Mutations in an antibody Fv designed against the 8.4 kDa cro protein

The starting design was an antibody Fv placed against the 8.4 kDa cro protein, of which the sequence shown may represent a single domain.

Target: MTSIAPPLPDASATTIEALIQDCGGVSVVARALKLSRQSVWEWLERGRLPWSELDGRTQYAPVLAGMQRELSLSVDDIRRIGLTI

Starting design: VH: EVQLQESGPSLVKPSQTLSLTCSVTGDSVSRGYWSWIRKFPGNKLEYMGYISSSGYAAYHPSLKSRISITRDTSKNQHYLQLSSVTTEDTATYYCANQKFEYWGEGTLVTVSA VL: DIVLTQSPATLSVTPGDSVSLSCRASQSVYDDLHWYQQKSHESPRLLIKYANQRLSGIPSRFSGSGSGTDFTLSINSVETEDFGMYFCQQVYLYPYTFGGGTKLEIK

Modelled complex:
């Protein structure tokens, strides 16, 4: 028996770069979140969202979730990008 | 000082794959973003895509099905492959760094039978 | 995609004239707009980044202004080495796009 599923991005394999690119890039994301472009670039360098998002002080992931153009990551998936544990 | 230089064949036949190399000195291709841009006859510029520091590549939607941008960090090079070319892909191809402050000299690629 | 419309397509001037080149975006790109010069047989040269930030080494006669949808590159007292093509580029929303260019030529 063979099973064929549509290829979808694995949430654990999606990078912060892939998400930000899907949302339209660094500048459009920075504007939507009212952040500097440098803040978003730091996320790209770090490979994850800031700890303020993980501990609930900020709500960037819901905004990013709504900006996705081809991806369909959940808010929780977005918060987990770059976390291995 | 950052320098970029494109290399590859100047003539490619229709339906073949165009393959170009961008050699970088003065910076590492493992950092930042590295872009490909082309200029068509008639002075139309098109941003083709990039490769990021993590190896993630992103492409212009119109090229997505036939473009690949890759890198070799040990050679400090990044590469453009464009499959199934037509005469409409005839252009001068440039590589550039993330901030577009440094560009290669450009290489003219002609697609002709 | 964001369309950038440059005008005029060609601008014929005498050295010493001051000129303005226009770039209009189909939607707001805020200040995420770059200006390039490209002379024959050369690669593009970034002149102005983010609407109004002149790069090091670019003569002060070049300046950029505008935000949102309407942008201007001004050249005060055109010199003979300034003749060539000028392009704008938006770096706000991927895919990044270029304008069609303005040719600055000697009258």
């Amino acid at each position: 028996m063979t099973s064929i599923a549509p290829p979808l991005p694995d949430a654990s394999a999606t990078t912060i770069e892939a998400l930000i690119q899907d949302c339209g890039g660094v500048s459009v994301v920075a504007r939507a979140l009212k952040l500097s472009r440098q803040s978003v670039w730091e996320w790209l360098e770090r490979g994850r969202l800031p700890w303020s998002e993980l501990d609930g002080r900020t709500q960037y992931a819901p905004v990013l979730a709504g900006m996705q153009r081809e991806l369909s990551l959940s808010v929780d998936d977005i918060r987990r990008i770059g976390l291995t544990i | 000082e950052v320098q970029l230089q494109e290399s590859g064949p100047s003539l490619v036949k229709p339906s073949q794959t165009l393959s170009l190399t961008c050699s970088v000195t003065g910076d590492s291709v493992s950092r930042g973003y590295w872009s490909w841009i082309r200029k068509f006859p008639g002075n139309k510029l098109e941003y083709m895509g990039y490769i990021s520091s993590s190896g993630y590549a992103a492409y212009h939607p119109s090229l997505k099905s036939r473009i690949s941008i890759t890198r070799d960090t040990s050679k400090n090079q990044h590469y453009l492959q464009l499959s199934s070319v037509t005469t409409e892909d005839t252009a001068t191809y440039y590589c550039a760094n993330q901030k577009f402050e440094y560009w290669g000299e450009g290489t003219l690629v002609t697609v002709s039978a | 995609d964001i369309v950038l419309t440059q005008s005029p397509a060609t601008l014929s001037v005498t050295p010493g004239d001051s000129v303005s080149l226009s770039c209009r975006a189909s939607q707001s790109v805020y200040d995420d707009l770059h200006w390039y010069q490209q002379k024959s047989h050369e690669s593009p040269r970034l002149l102005i980044k983010y609407a109004n930030q002149r790069l090091s080494g670019i003569p002060s006669r070049f300046s950029g202004s505008g935000s949102g949808t309407d942008f201007t590159l001004s050249i005060n007292s055109v010199e003979t080495e300034d003749f060539g093509m000028y392009f704008c580029q938006q770096v706000y929303l991927y895919p990044y796009t270029f304008g069609g260019g303005t040719k600055l030529e000697i009258k």

All structures and binding outcomes described here were predicted computationally, not measured. Binder residues carry the prefix H: (heavy chain) or L: (light chain), and unprefixed residues belong to the target. Numbering runs sequentially along each chain rather than following an antibody scheme.

In the starting model, CDR-H2 and its neighborhood lay against the target helix bearing E17, A18 and Q21, while framework residue H:K64 formed a salt bridge with E70. CDR-L3 ran across G24, S27 and V28 and reached Q21 and R69. CDR-L1 faced the helical arginines R31 and R37, and L:Y50 of CDR-L2 rested against R37. Each trial was built on and compared with the current lead, initially this design.

Trial 1. H:S52W in CDR-H2, together with L:Y92V in CDR-L3, ranked far lower than the starting design. H:S52 had only grazed E17, whereas L:Y92 had packed against S27, V28 and R31 and shared a backbone hydrogen bond with V28. The variant could not be placed reliably. Crowding by tryptophan or loss of the tyrosine's broad surface might have been responsible, but the trial did not separate them.

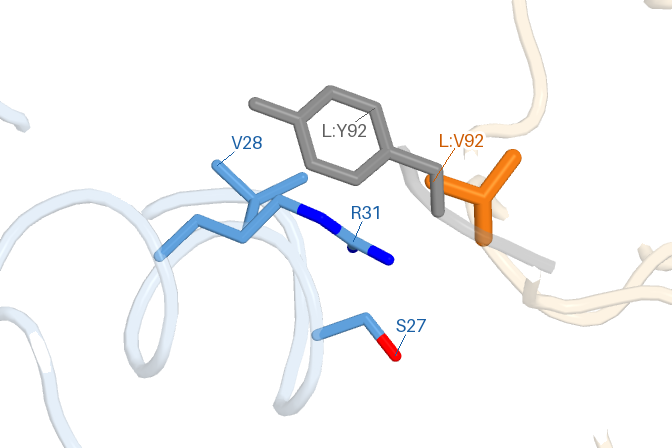
Close-up of L:Y92V with target S27, V28 and R31, showing the old side chain in gray, the new one in orange and target residues in blue. In every panel, a dashed line is a polar contact in that particular model; the description keeps to bonds found in a majority of the models.

Trial 2. With L:D32Q in CDR-L1, predicted binding was greatly reduced. The aspartate had formed a salt bridge with R37, and no dependable pose emerged once it was replaced. Glutamine can hydrogen-bond but is longer and uncharged, so it was probably a poor substitute opposite the positive arginine.

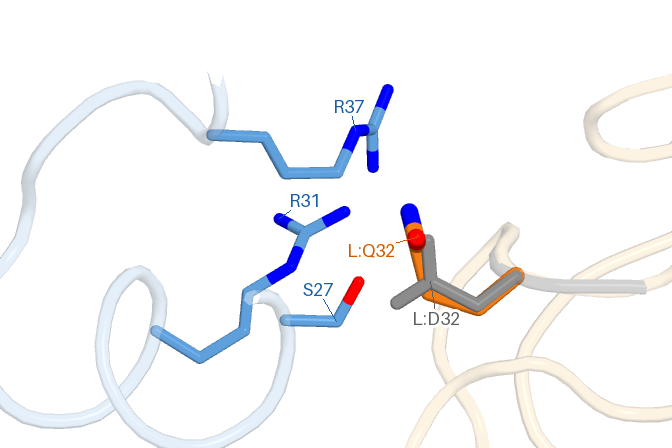
L:D32Q near target S27, R31 and R37, with the variant overlaid on the earlier design's pose.

Trial 3. The CDR-L1 mutation L:Y30T was strongly disfavored by the calculation. The tyrosine had lain against R31, and the variant's position on the target was uncertain. An aromatic ring offers a flat surface for an arginine's long side chain and guanidinium group, which the short, branched threonine presumably could not supply.

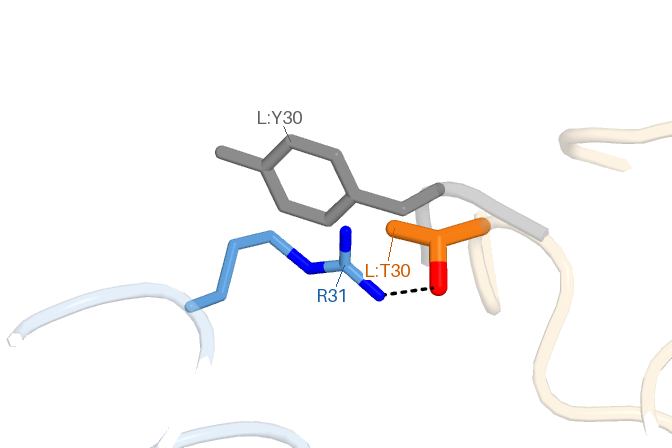
L:Y30T beside target R31.

Trial 4. L:D31F, also in CDR-L1, underperformed in silico by a wide margin. The aspartate had made salt bridges with R31 and R37, whereas the phenylalanine kept no consistent contact with the target. Although aromatic rings can pack against arginine, this position appeared to call for a negative charge.

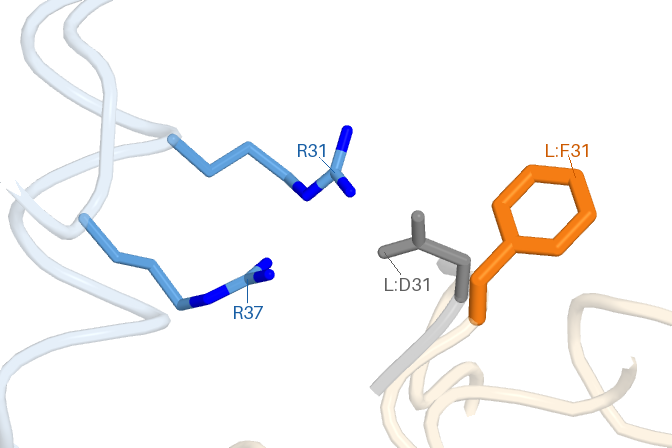
L:D31F with target R31 and R37.

Trial 5. The modelled interaction became much weaker with H:A58N in CDR-H2. The alanine methyl group had packed against Q21, and the variant lacked a well-defined binding mode. Q21 was also contacted by H:Y50, H:Y56 and L:Y94, so there may have been little room for a larger, polar side chain.

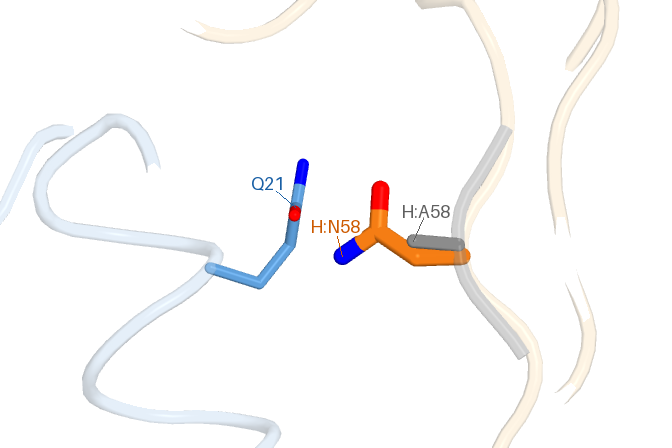
H:A58N beside target Q21, with the variant superimposed on the earlier design's pose.

Trial 6. The CDR-H2 pair H:S52T and H:Y56H ranked far below the current lead. Threonine packed against E17, which the serine had scarcely reached. However, where H:Y56 had covered E17, A18 and Q21, the histidine lay against T15, and H:A58 lost its contact with Q21. The loop seemed to have shifted from its place on the helix, although neither mutation alone could be held responsible.

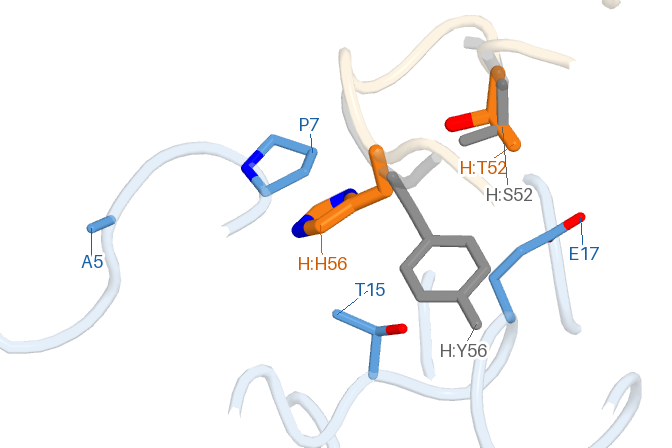
H:Y56H and H:S52T with target A5, P7, T15 and E17, with the old binder overlaid on the new pose.

Trial 7. Predicted binding was reduced by H:S52A in CDR-H2, though less severely than in the preceding trials. The alanine packed against E17, in place of the serine's marginal contact. Elsewhere, the H:K64 salt bridge with E70 and the backbone hydrogen bond between L:Y92 and V28 disappeared. A hydroxyl may suit the neighboring glutamate better than a methyl group does, but the local contacts did not explain these distant losses.

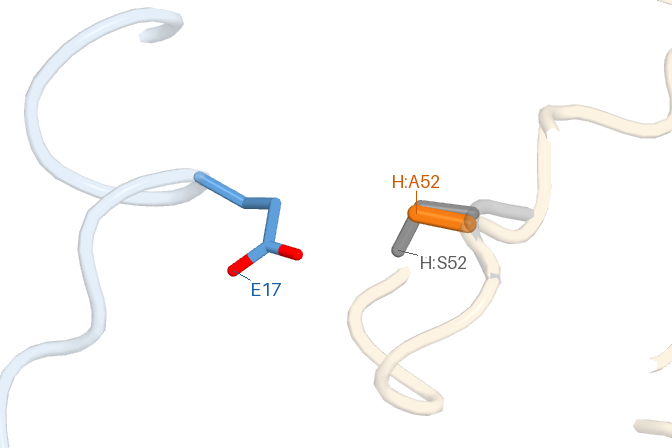
H:S52A beside target E17.

Trial 8. H:Y56N in CDR-H2 underperformed heavily in silico. The tyrosine had spread over E17, A18 and Q21, and with asparagine the complex could not be modelled with confidence. A small amide probably could not cover the nonpolar surface formed by A18 and the side-chain carbons of its helical neighbors.

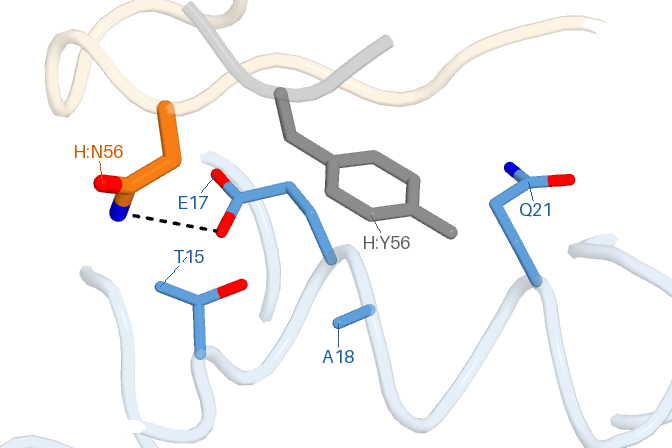
H:Y56N near target T15, E17, A18 and Q21.

Trial 9. The calculation strongly disfavored L:L93G in CDR-L3. Leucine had packed against G24 and V28, but glycine only brushed them, and the adjacent L:Y92 lost its backbone hydrogen bond with V28. Removing the side chain likely sacrificed packing and also loosened a loop that bound partly through its main chain.

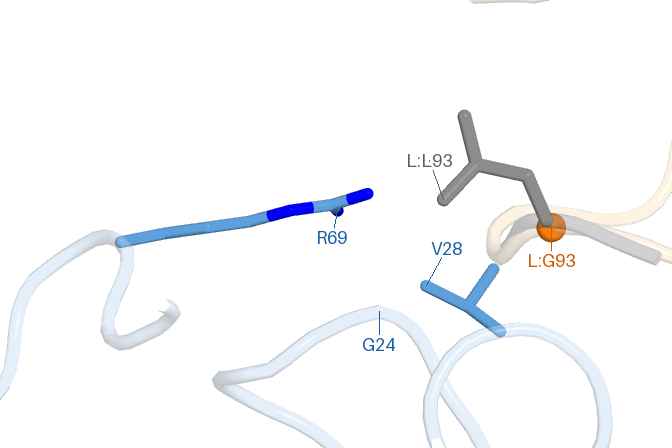
L:L93G with target G24, V28 and R69.

Trial 10. L:Y92Q in CDR-L3 made the modelled interaction far weaker. The tyrosine had packed across S27, V28 and R31 while its backbone bonded to V28, and the glutamine variant found no reliable pose. A flexible, polar side chain apparently could not replace a rigid ring on this stretch of helix.

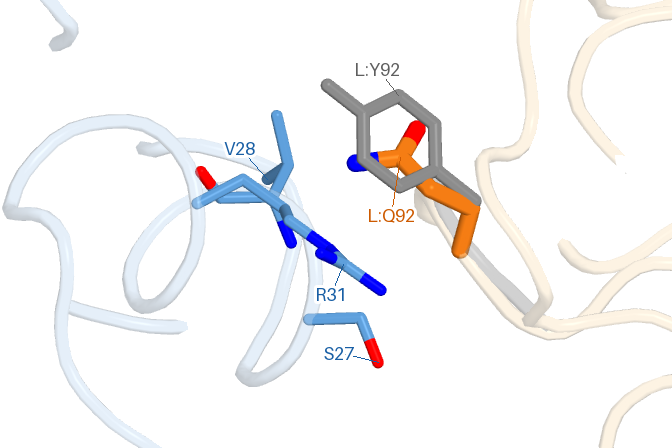
L:Y92Q with target S27, V28 and R31, with the variant placed in the earlier design's pose.

Trial 11. H:Y56W in CDR-H2, combined with L:L93F in CDR-L3, ranked much lower than the current lead, which was still the starting design. H:Y56 had rested on E17, A18 and Q21, and L:L93 on G24 and V28. The variant's placement was unresolved. Both mutations added bulk at positions already touching the target, so crowding was plausible, but it could not be assigned to either site.

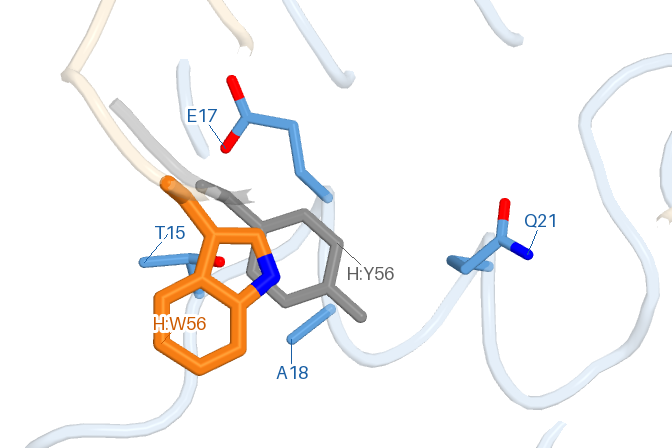
H:Y56W near target T15, E17, A18 and Q21, with the variant overlaid on the earlier design's pose.

Trial 12. The CDR-L3 pair L:Y92F and L:Y94W outperformed the starting design in silico and became the current lead. Like the tyrosine, L:F92 packed against S27, V28 and R31 and kept the backbone hydrogen bond with V28. L:W94 likewise preserved the packing on Q21 and the backbone hydrogen bonds to G24 and R69. The unchanged contacts did not account for the gain. A more hydrophobic ring over V28 or a broader one beside Q21 may have helped, but the individual contributions were unknown.

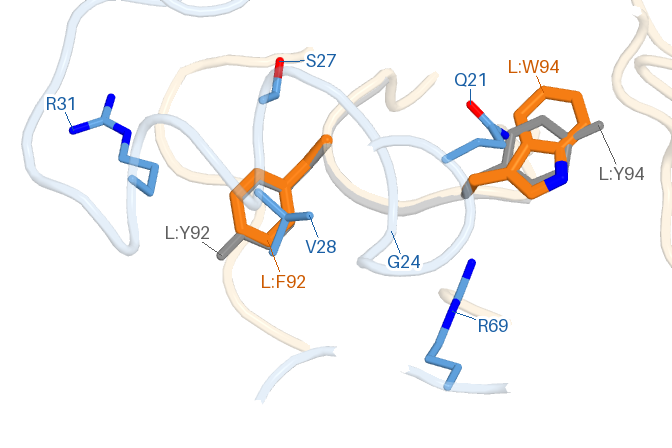
L:Y92F and L:Y94W with target Q21, G24, S27, V28, R31 and R69.

Trial 13. Predicted binding improved with H:Y56F in CDR-H2, which was carried forward alongside L:F92 and L:W94. The phenylalanine covered E17, A18 and Q21 just as the tyrosine had. The hydroxyl had made no evident hydrogen bond to the target, so removing it may have avoided the cost of burying an unpaired polar group. Together with the asparagine result, this suggested that the ring was the useful feature.

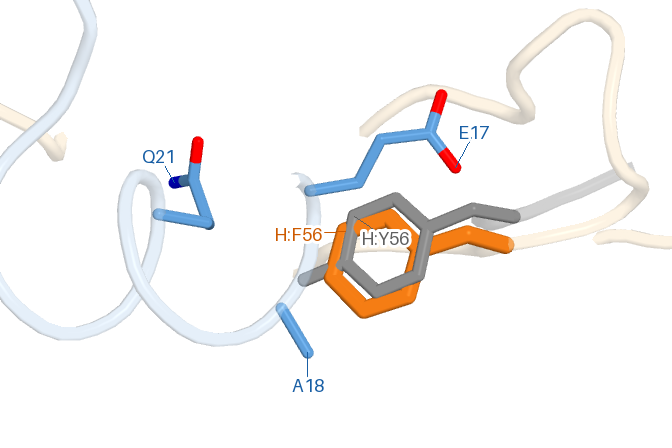
H:Y56F with target E17, A18 and Q21.

Trial 14. L:L93N in CDR-L3 was favored by the calculation and was added to the current lead. Leucine had packed against G24 and V28. Asparagine gave up the G24 contact, stayed against V28 and gained a hydrogen bond to R69. Unlike glycine, it retained a side chain of roughly leucine's size, and its polarity probably suited a position within reach of a target arginine.

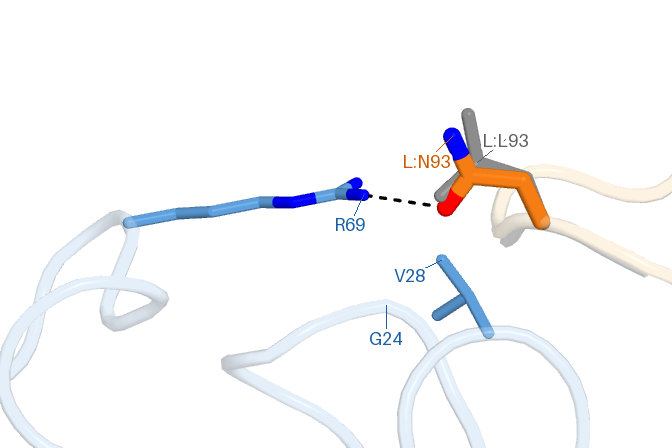
L:L93N with target G24, V28 and R69.

Trial 15. Introducing L:D31W in CDR-L1 with L:F92I in CDR-L3 sharply reduced predicted binding. L:D31 had paired with R31 and R37, while L:F92 had packed on S27, V28 and R31 and bonded to the V28 backbone. No trustworthy pose was obtained. The variant lacked both a charge and a ring next to R31, and earlier single mutations at these positions suggested that either loss could have been enough.

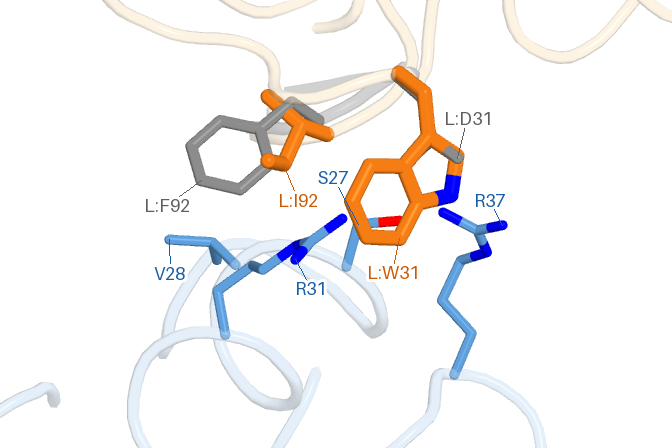
L:F92I and L:D31W with target S27, V28, R31 and R37, with the variant superimposed on the earlier design's pose.

Trial 16. L:D32N in CDR-L1 ranked far lower. In the current lead, the aspartate hydrogen-bonded to S27 as well as forming its salt bridge with R37, whereas the variant had no clearly defined pose. Asparagine nearly matches aspartate in size and shape, so this result, together with that for glutamine, pointed to the negative charge as the important property.

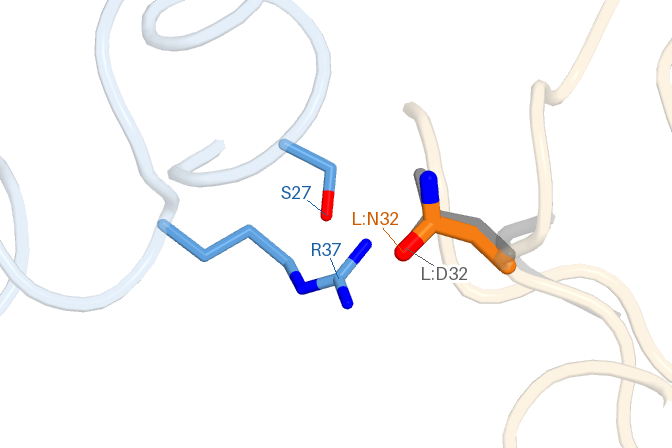
L:D32N near target S27 and R37, with the variant placed in the earlier design's pose.

Trial 17. With H:Q98Y in CDR-H3, predicted binding was essentially unchanged, and the mutation was not retained. The glutamine had only skimmed W41, while the tyrosine packed against it. Aromatic rings often pair well, but this added contact brought no clear advantage, perhaps because it lay at the edge of the interface.

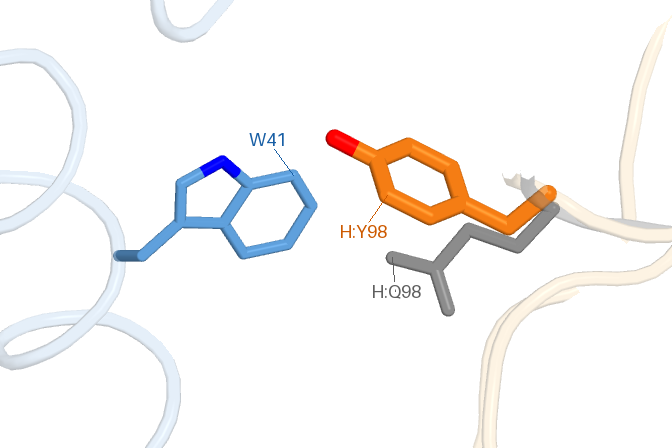
H:Q98Y beside target W41.

Trial 18. The modelled interaction weakened greatly with L:F92V in CDR-L3. The phenylalanine had spanned S27, V28 and R31, with its backbone bonded to V28, and the valine variant could not be positioned with any certainty. Here valine was tested alone, unlike in trial 1. Hydrophobicity by itself seemed insufficient, since every variant lacking an aromatic ring at this position had ranked far lower.

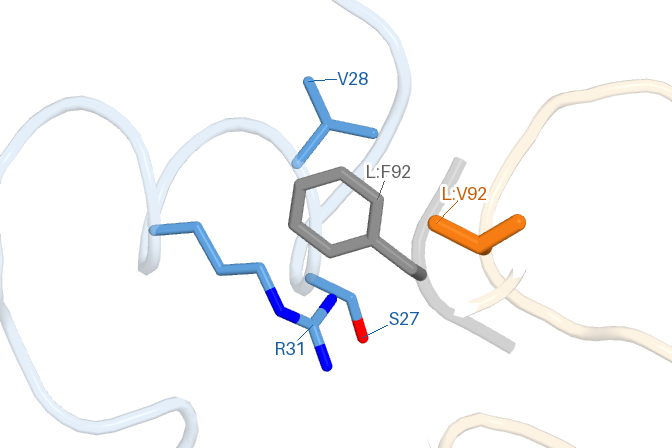
L:F92V with target S27, V28 and R31.

The best design overall was that of trial 14, carrying H:Y56F, L:Y92F, L:L93N and L:Y94W. It ranked far higher than the starting design, and its interface was predicted with confidence. In its model, H:Y33, H:S52 and H:S54 hydrogen-bonded to E17, H:Y33 packed against W41, and L:W94 packed against G24 as well as Q21.

Final design: VH: EVQLQESGPSLVKPSQTLSLTCSVTGDSVSRGYWSWIRKFPGNKLEYMGYISSSGFAAYHPSLKSRISITRDTSKNQHYLQLSSVTTEDTATYYCANQKFEYWGEGTLVTVSA VL: DIVLTQSPATLSVTPGDSVSLSCRASQSVYDDLHWYQQKSHESPRLLIKYANQRLSGIPSRFSGSGSGTDFTLSINSVETEDFGMYFCQQVFNWPYTFGGGTKLEIK

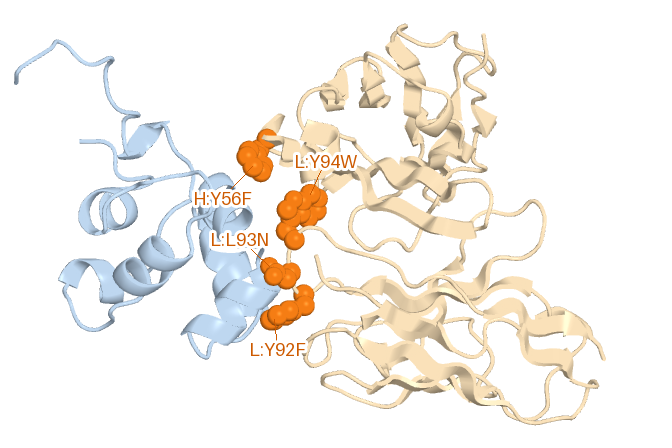
The whole final complex, with the target in pale blue, the binder in pale orange and side chains that differ from the start as orange spheres.

Taken together, the predictions favored a binder that met the target's arginines with both charges and rings: aspartates at L:31 and L:32 for R31 and R37, and tyrosine at L:30 against R31. On the helical surfaces they favored phenylalanine at H:56, over E17, A18 and Q21, and an aromatic residue at L:92, over S27, V28 and R31. Phenylalanine at L:92 and tryptophan at L:94 were favored as a pair, with the CDR-L3 backbone hydrogen bonds intact. Asparagine at L:93 combined packing on V28 with a hydrogen bond to R69. Small residues were preferred to the alternatives tried at H:52 (serine, beside E17) and H:58 (alanine, against Q21). The contacts of H:Y50, H:S54, H:K64 and L:Y50 persisted but were not tested by mutation.

The calculations disfavored neutralizing either CDR-L1 aspartate, replacing the rings at L:30, L:92 or H:56 with smaller nonaromatic side chains, removing the side chain at L:93, and enlarging H:58 to asparagine. Tryptophan at H:52 or H:56 and phenylalanine at L:93 appeared only in disfavored pairs, so their own effects remained uncertain. Extra packing on W41 from H:98 offered no clear predicted benefit.